Q: What chemical problem does a minibinder face on this META domain-containing protein from Cyanophyceae?

A: The site mixes oily helical methionines with strands rich in glycine and threonine, bordered by charges of both signs. A binder must cover the nonpolar parts without stranding polar groups. The structures and changes in binding described here are all computed, not measured.

Q: The target sequence is: MAQSPSLSGSWRLTSMAETALPTPMVPSGELTVDFAGDRISGSGGCNRFTGGYEAKGEQLIIGTLGSTRKACESGKMDQEMRYLMALQGAQRYEINSRGELSIFYETEQNSGVLRFTSSAVRGLW

The starting binder is: DDDDDALLNMPPEDELEEFDEWSRWVLRMMRRQLRQLLRERRRARGSSKRKRRRIRREIRQQRRRIRRFKKWAKKMRKFVERWVRRKLQQ

Here is the predicted structure of the unmutated complex.
Amino acid sequence: MAQSPSLSGSWRLTSMAETALPTPMVPSGELTVDFAGDRISGSGGCNRFTGGYEAKGEQLIIGTLGSTRKACESGKMDQEMRYLMALQGAQRYEINSRGELSIFYETEQNSGVLRFTSSAVRGLW
Amino acid sequence: DDDDDALLNMPPEDELEEFDEWSRWVLRMMRRQLRQLLRERRRARGSSKRKRRRIRREIRQQRRRIRRFKKWAKKMRKFVERWVRRKLQQ
Repeated sequence: MAQSPSLSGSWRLTSMAETALPTPMVPSGELTVDFAGDRISGSGGCNRFTGGYEAKGEQLIIGTLGSTRKACESGKMDQEMRYLMALQGAQRYEINSRGELSIFYETEQNSGVLRFTSSAVRGLW
Repeated sequence: DDDDDALLNMPPEDELEEFDEWSRWVLRMMRRQLRQLLRERRRARGSSKRKRRRIRREIRQQRRRIRRFKKWAKKMRKFVERWVRRKLQQ
């Protein structure tokens, strides 16, 4: 039961580590991803995004992400671009016993891990 | 039911066009940021050596990011084409 928690649900990004960088990036603002059915959606800090995904075992494939096109300050835009590129490079995922999600990704330039905490069950009380 | 609703309900046949529009938009923003850095370099002519060196480093980094994004987008576009084709066959 707790051993194989579902990917389905809402997640908030807590860090983004890249192999080439010594320190993980801690997001400025709230970067999220929701998995529901065969789709994902969320916020990249400036814009909202949506797309399709497939998961089998630990394998994760995120398809095309569409996004709104609001302009924000350059730091937010850089962070959002890196997050969305990382998501689209997803290879596999793990959820630990504390319910924390890790998505392992590879892009042309980088590899790394996105780490999330669940936001659906914490409530906003 | 505006732009956000249309995005959430994007049909598979529109995904490739959306990717092209998104990648073009990202490049536009990255180039705008580069132009801002070039203006900062001009304004920093009388500034400290450390500040001038930082700005030059940021310009090099931004040019590298643009080049790498273009390379990624080209490869990702091929993935998007396959993904769309698969979804249309379902």

Each mutant builds on the best design so far and is compared with it. What does W22T do, in the binder's second helix?

A: It is predicted to bind far worse, with no reliable placement on the target. Trp22 rests against target Leu84, and threonine is probably too small to replace that broad ring.

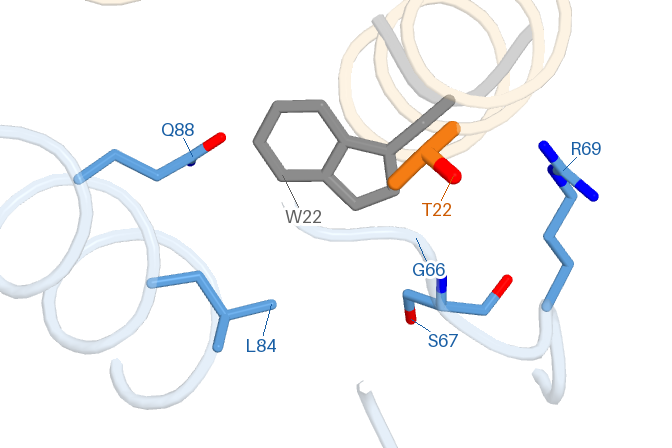
W22T overlaid on the earlier pose near target Leu84 and Gln88, with the old side chain gray, the new one orange and target residues blue. Each close-up shows one of several predicted models, with close polar atoms joined by dashes; the discussion ignores those that don't recur across predictions.

Q: And M29Y, in the same helix?

A: The predicted effect is positive, and the substitution is kept. Met29 only grazes target Met77. Tyrosine packs against Met77 and Ser74 and hydrogen-bonds to Asp78 and the Ser74 backbone, so a ring with a polar tip seems to suit this mixed patch.

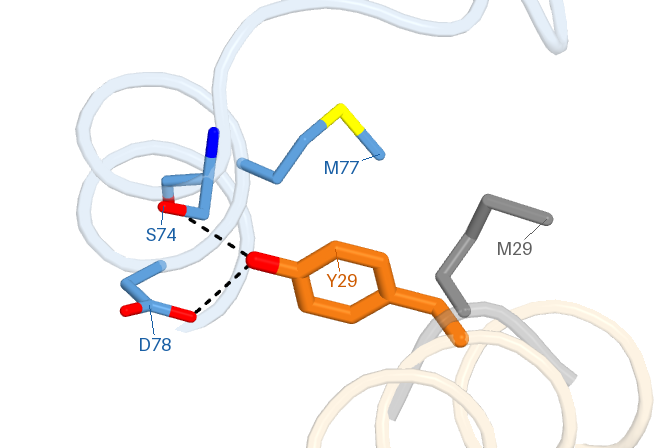
M29Y with target Ser74, Met77 and Asp78.

Q: What about E18T, earlier in that helix?

A: It is expected to reduce affinity sharply, leaving the pose uncertain. Glu18 lies against target Gly66, hydrogen-bonds to the Ser67 backbone and forms a salt bridge with Arg69. Threonine lacks both its reach and its charge.

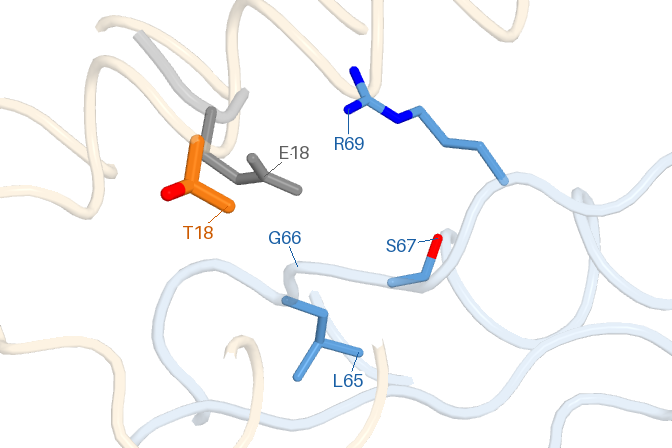
E18T with target Gly66, Ser67 and Arg69.

Q: How do L7N and W83N fare, in the first and third helices?

A: The mutant is predicted to bind far worse, and no dependable complex emerges. Leu7 covers target Phe49, Thr50, Gly66 and Ser67, while Trp83 spreads over Gly52, Tyr53, Glu54, Ile61 and Gly63. Small polar asparagines probably cover these strands poorly, though the loss cannot be divided between them.

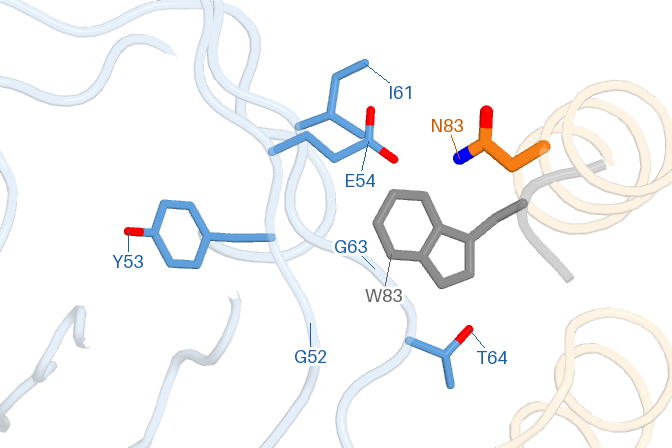
W83N with target Gly52, Tyr53, Glu54, Ile61 and Gly63.

Q: What follows from F69I, in the third helix?

A: The predicted effect is strongly negative, with the binding geometry in doubt. Binder Phe69 leans on target Met85. Isoleucine is also nonpolar, so the flat ring's shape or reach may be what matters.

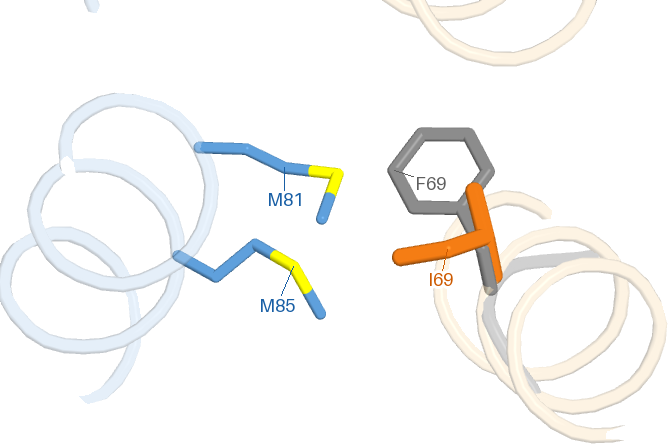
F69I overlaid on the earlier pose, with target Met81 and Met85.

Q: And M76R, further along?

A: It is expected to enhance affinity and is carried forward. Met76 simply packs against target Gln88. Arginine retains that contact and hydrogen-bonds to the Gln88 side chain and the backbones of Ile62, Gly63 and Gln88, plausibly satisfying exposed carbonyls. Elsewhere, binder Glu15 gains a salt bridge to target Arg39, while Glu18 loses its Gly66 and Ser67 contacts.

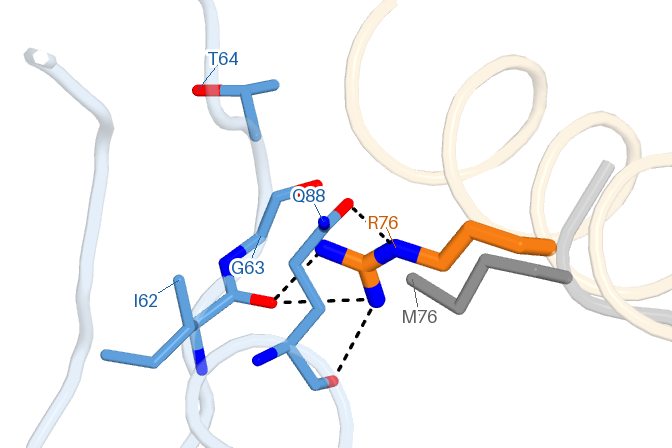
M76R with target Ile62, Gly63 and Gln88.

Q: What does W72F do, one helical turn back?

A: Predicted binding is about the same, so tryptophan stays. Phenylalanine gives up contact with target Glu108 but still covers Met85 and Gln88, which apparently suffices.

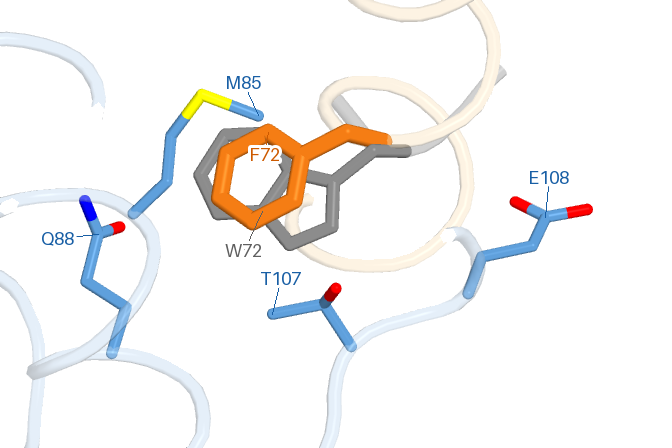
W72F with target Met85, Gln88 and Glu108.

Q: What about E15I with F79A, in the second and third helices?

A: This pair is predicted to bind far worse, without a trustworthy pose. Isoleucine cannot reproduce Glu15's salt bridge to target Arg39 or its hydrogen bond to Thr64. Alanine removes the ring covering target Ile61 and Gly63. Either loss could be responsible.

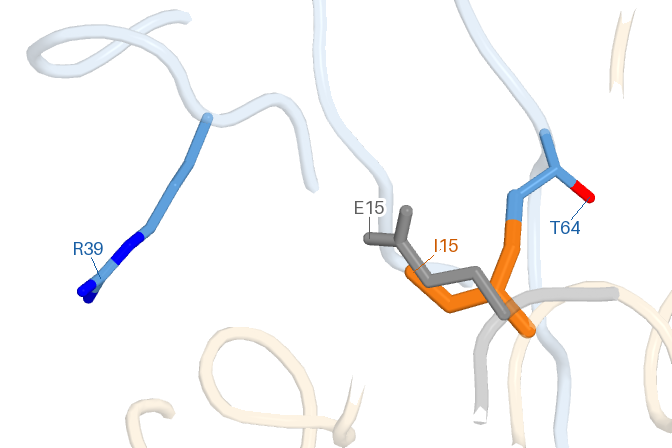
E15I with target Arg39 and Thr64.

Q: And E15L with F79L?

A: The predicted effect is negative. Leu15 still touches target Thr64 but loses both polar bonds, Leu79 makes no lasting contact, and binder Trp83 slips off target Ile61. Nonpolar bulk alone seems insufficient for this pair of positions.

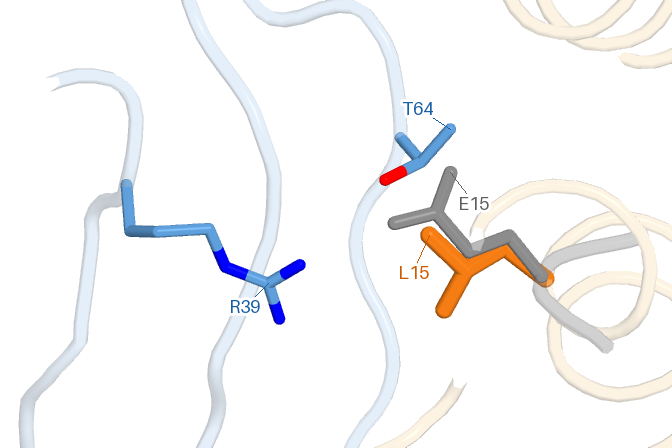
E15L with target Arg39 and Thr64.

Q: What comes of M10L, in a binder loop?

A: Expected affinity is essentially unchanged, and the substitution is not adopted. Neither side chain steadily touches the target, which probably explains the tolerance.

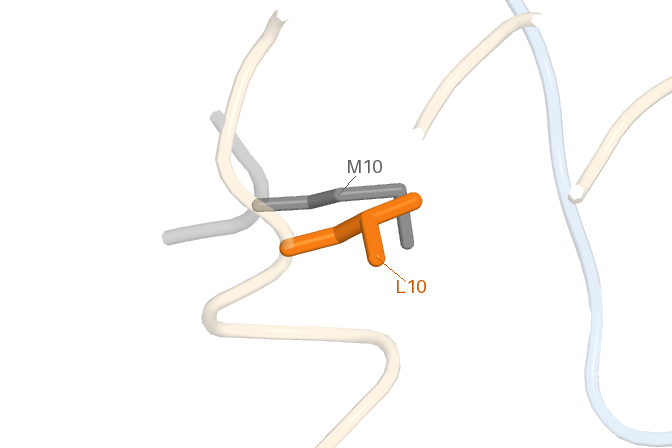
M10L, with no target residue close enough to draw.

Q: How does V80G fare, in the third helix?

A: It is expected to reduce affinity greatly. Val80 only brushes target Gly63 and Thr64, and glycine still brushes Thr64, so local contacts explain little. Glycine may loosen the helix or its packing: distant contacts disappear, including binder Glu15's bridge to target Arg39 and Leu7's contact with Thr50.

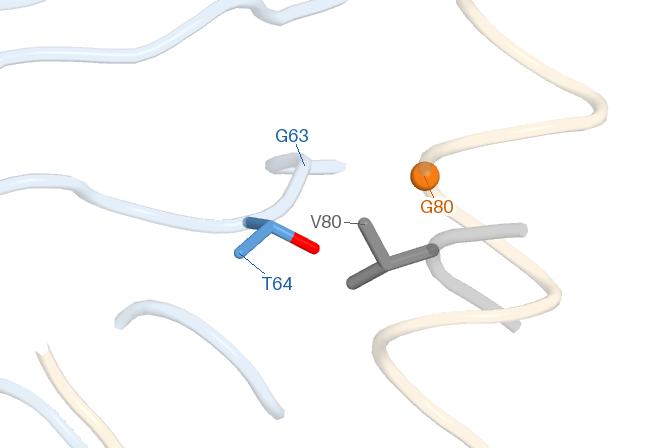
V80G with target Gly63 and Thr64.

Q: And K87T, near the binder's end?

A: The predicted effect is neutral, and lysine remains. Threonine loses the salt bridge to target Glu54, suggesting that this charge pair contributes little.

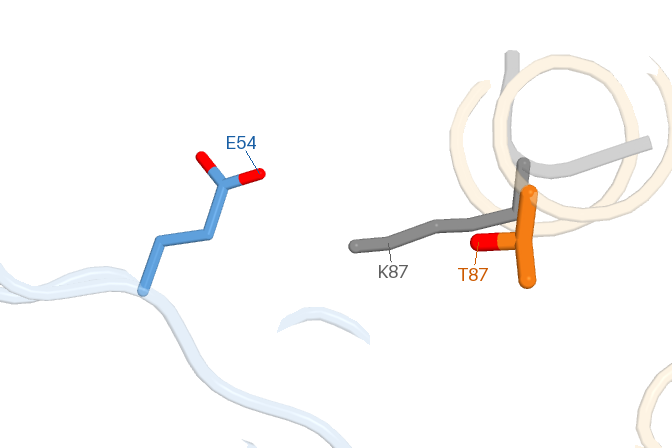
K87T with target Glu54.

Q: What about E21K with W25F, in the second helix?

A: The mutant is predicted to bind better and becomes the best design so far. Phe25 keeps tryptophan's contacts with target Arg69 and Met77 and adds Lys70. Lys21 still packs against Arg69 but trades a salt bridge for a nearby like charge, normally unfavorable. Improved packing might outweigh that, but neither substitution can be credited alone.

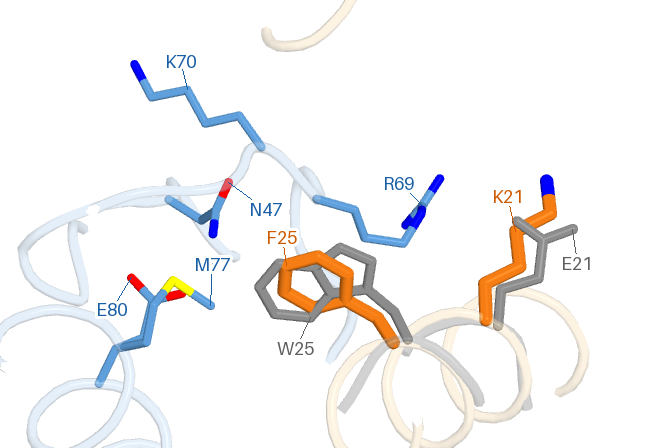
E21K and W25F with target Arg69, Lys70 and Met77.

Q: What does Q33K do, further along that helix?

A: Predicted affinity hardly moves, so glutamine is retained. A hydrogen bond to target Asp78 becomes a salt bridge, and either polar partner appears adequate.

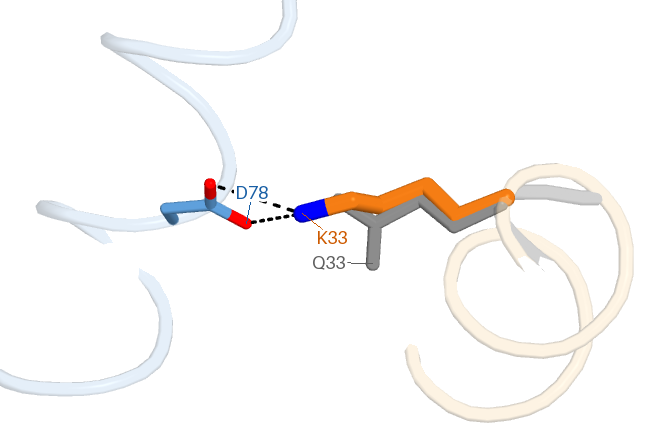
Q33K with target Asp78.

Q: And E15I combined with W72F?

A: The predicted effect is strongly negative. Ile15 touches target Thr64 but loses the hydrogen bond and the Arg39 bridge. Phe72 holds Met85 and Gln88, exchanging Glu108 for Thr107. Since W72F alone is neutral in an earlier design, losing Glu15 is the likelier cause.

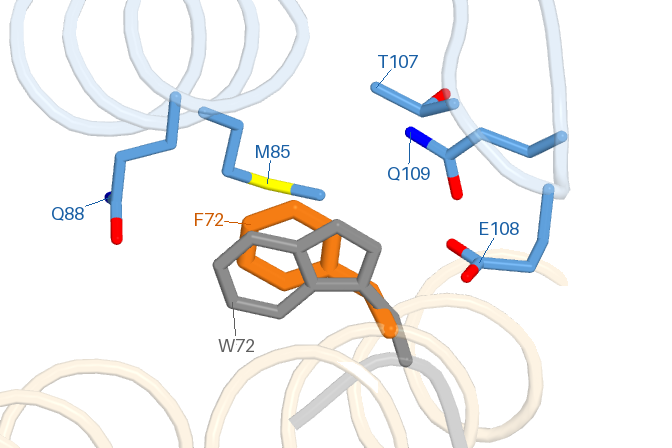
W72F with target Met85, Gln88, Thr107 and Glu108.

Q: What about R68N with W72F, both in the third helix?

A: It is predicted to bind about equally well, and neither substitution is kept. Asn68 touches target Gln109 as arginine does, and Phe72 again covers Met85 and Gln88. Binder Lys75 loses its bridge to target Glu108, apparently at little cost.

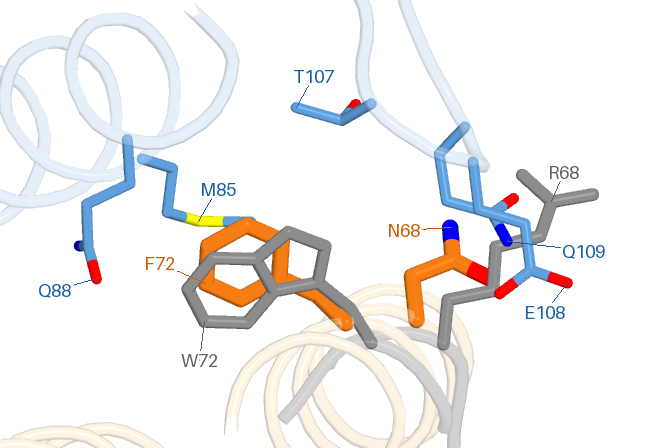
R68N and W72F with target Met85, Gln88, Glu108 and Gln109.

Q: How does F25E fare, in the second helix?

A: It is expected to reduce affinity. Glutamate still touches target Arg69 but forms no salt bridge and loses Lys70 and Met77. Despite its positive charges, this patch seems to prefer a ring against its nonpolar side-chain atoms.

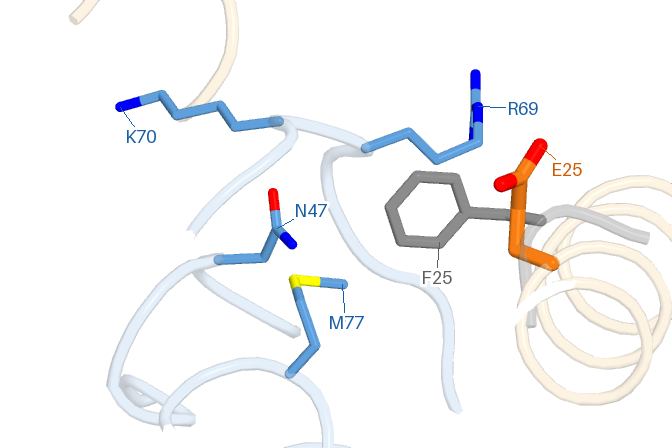
F25E with target Arg69, Lys70 and Met77.

Q: And W72N, in the third helix?

A: It is predicted to bind far worse, and its placement is unresolved. Trp72 covers target Met85, Gln88 and Glu108. With phenylalanine tolerated, asparagine probably offers too little nonpolar surface.

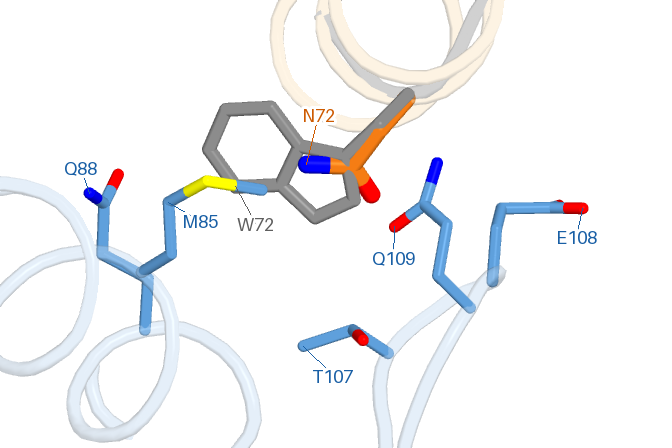
W72N overlaid on the earlier pose, with target Met85, Gln88 and Glu108.

Q: Which design is best overall?

A: The one carrying E21K, W25F, M29Y and M76R, which is predicted to bind far better than the start, with a confidently modelled interface. Its sequence is: DDDDDALLNMPPEDELEEFDKWSRFVLRYMRRQLRQLLRERRRARGSSKRKRRRIRREIRQQRRRIRRFKKWAKKRRKFVERWVRRKLQQ

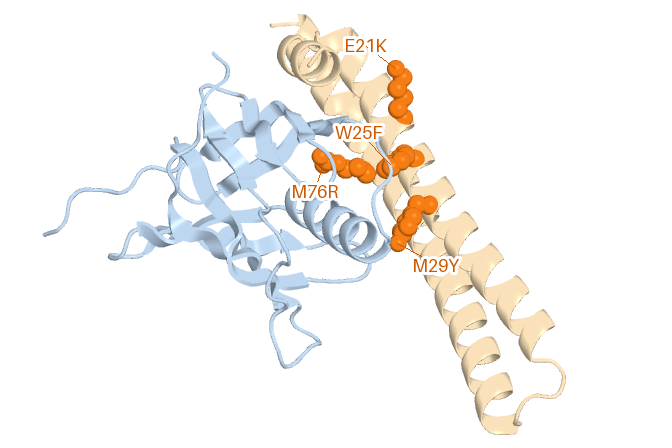
The final complex, with the target pale blue, the binder pale orange and the substituted side chains as orange spheres.

Q: What does this target want from a binder?

A: The predictions favor aromatic rings at binder positions 22, 25, 69 and 72, against target Leu84, Met77 and Met85. They favor Tyr29 bonding to target Ser74 and Asp78, Arg76 reaching the backbone around Ile62 and Gln88, and glutamates at 15 and 18 facing Arg39 and Arg69. Binder Leu7, Phe79 and Trp83 cover the strands and look worth keeping, though they are only changed in pairs.

Binder positions 10, 33, 68 and 87 appear more forgiving. The predictions disfavor replacing the rings with small or aliphatic side chains, removing the charge at 15 or 18, and putting glycine at 80.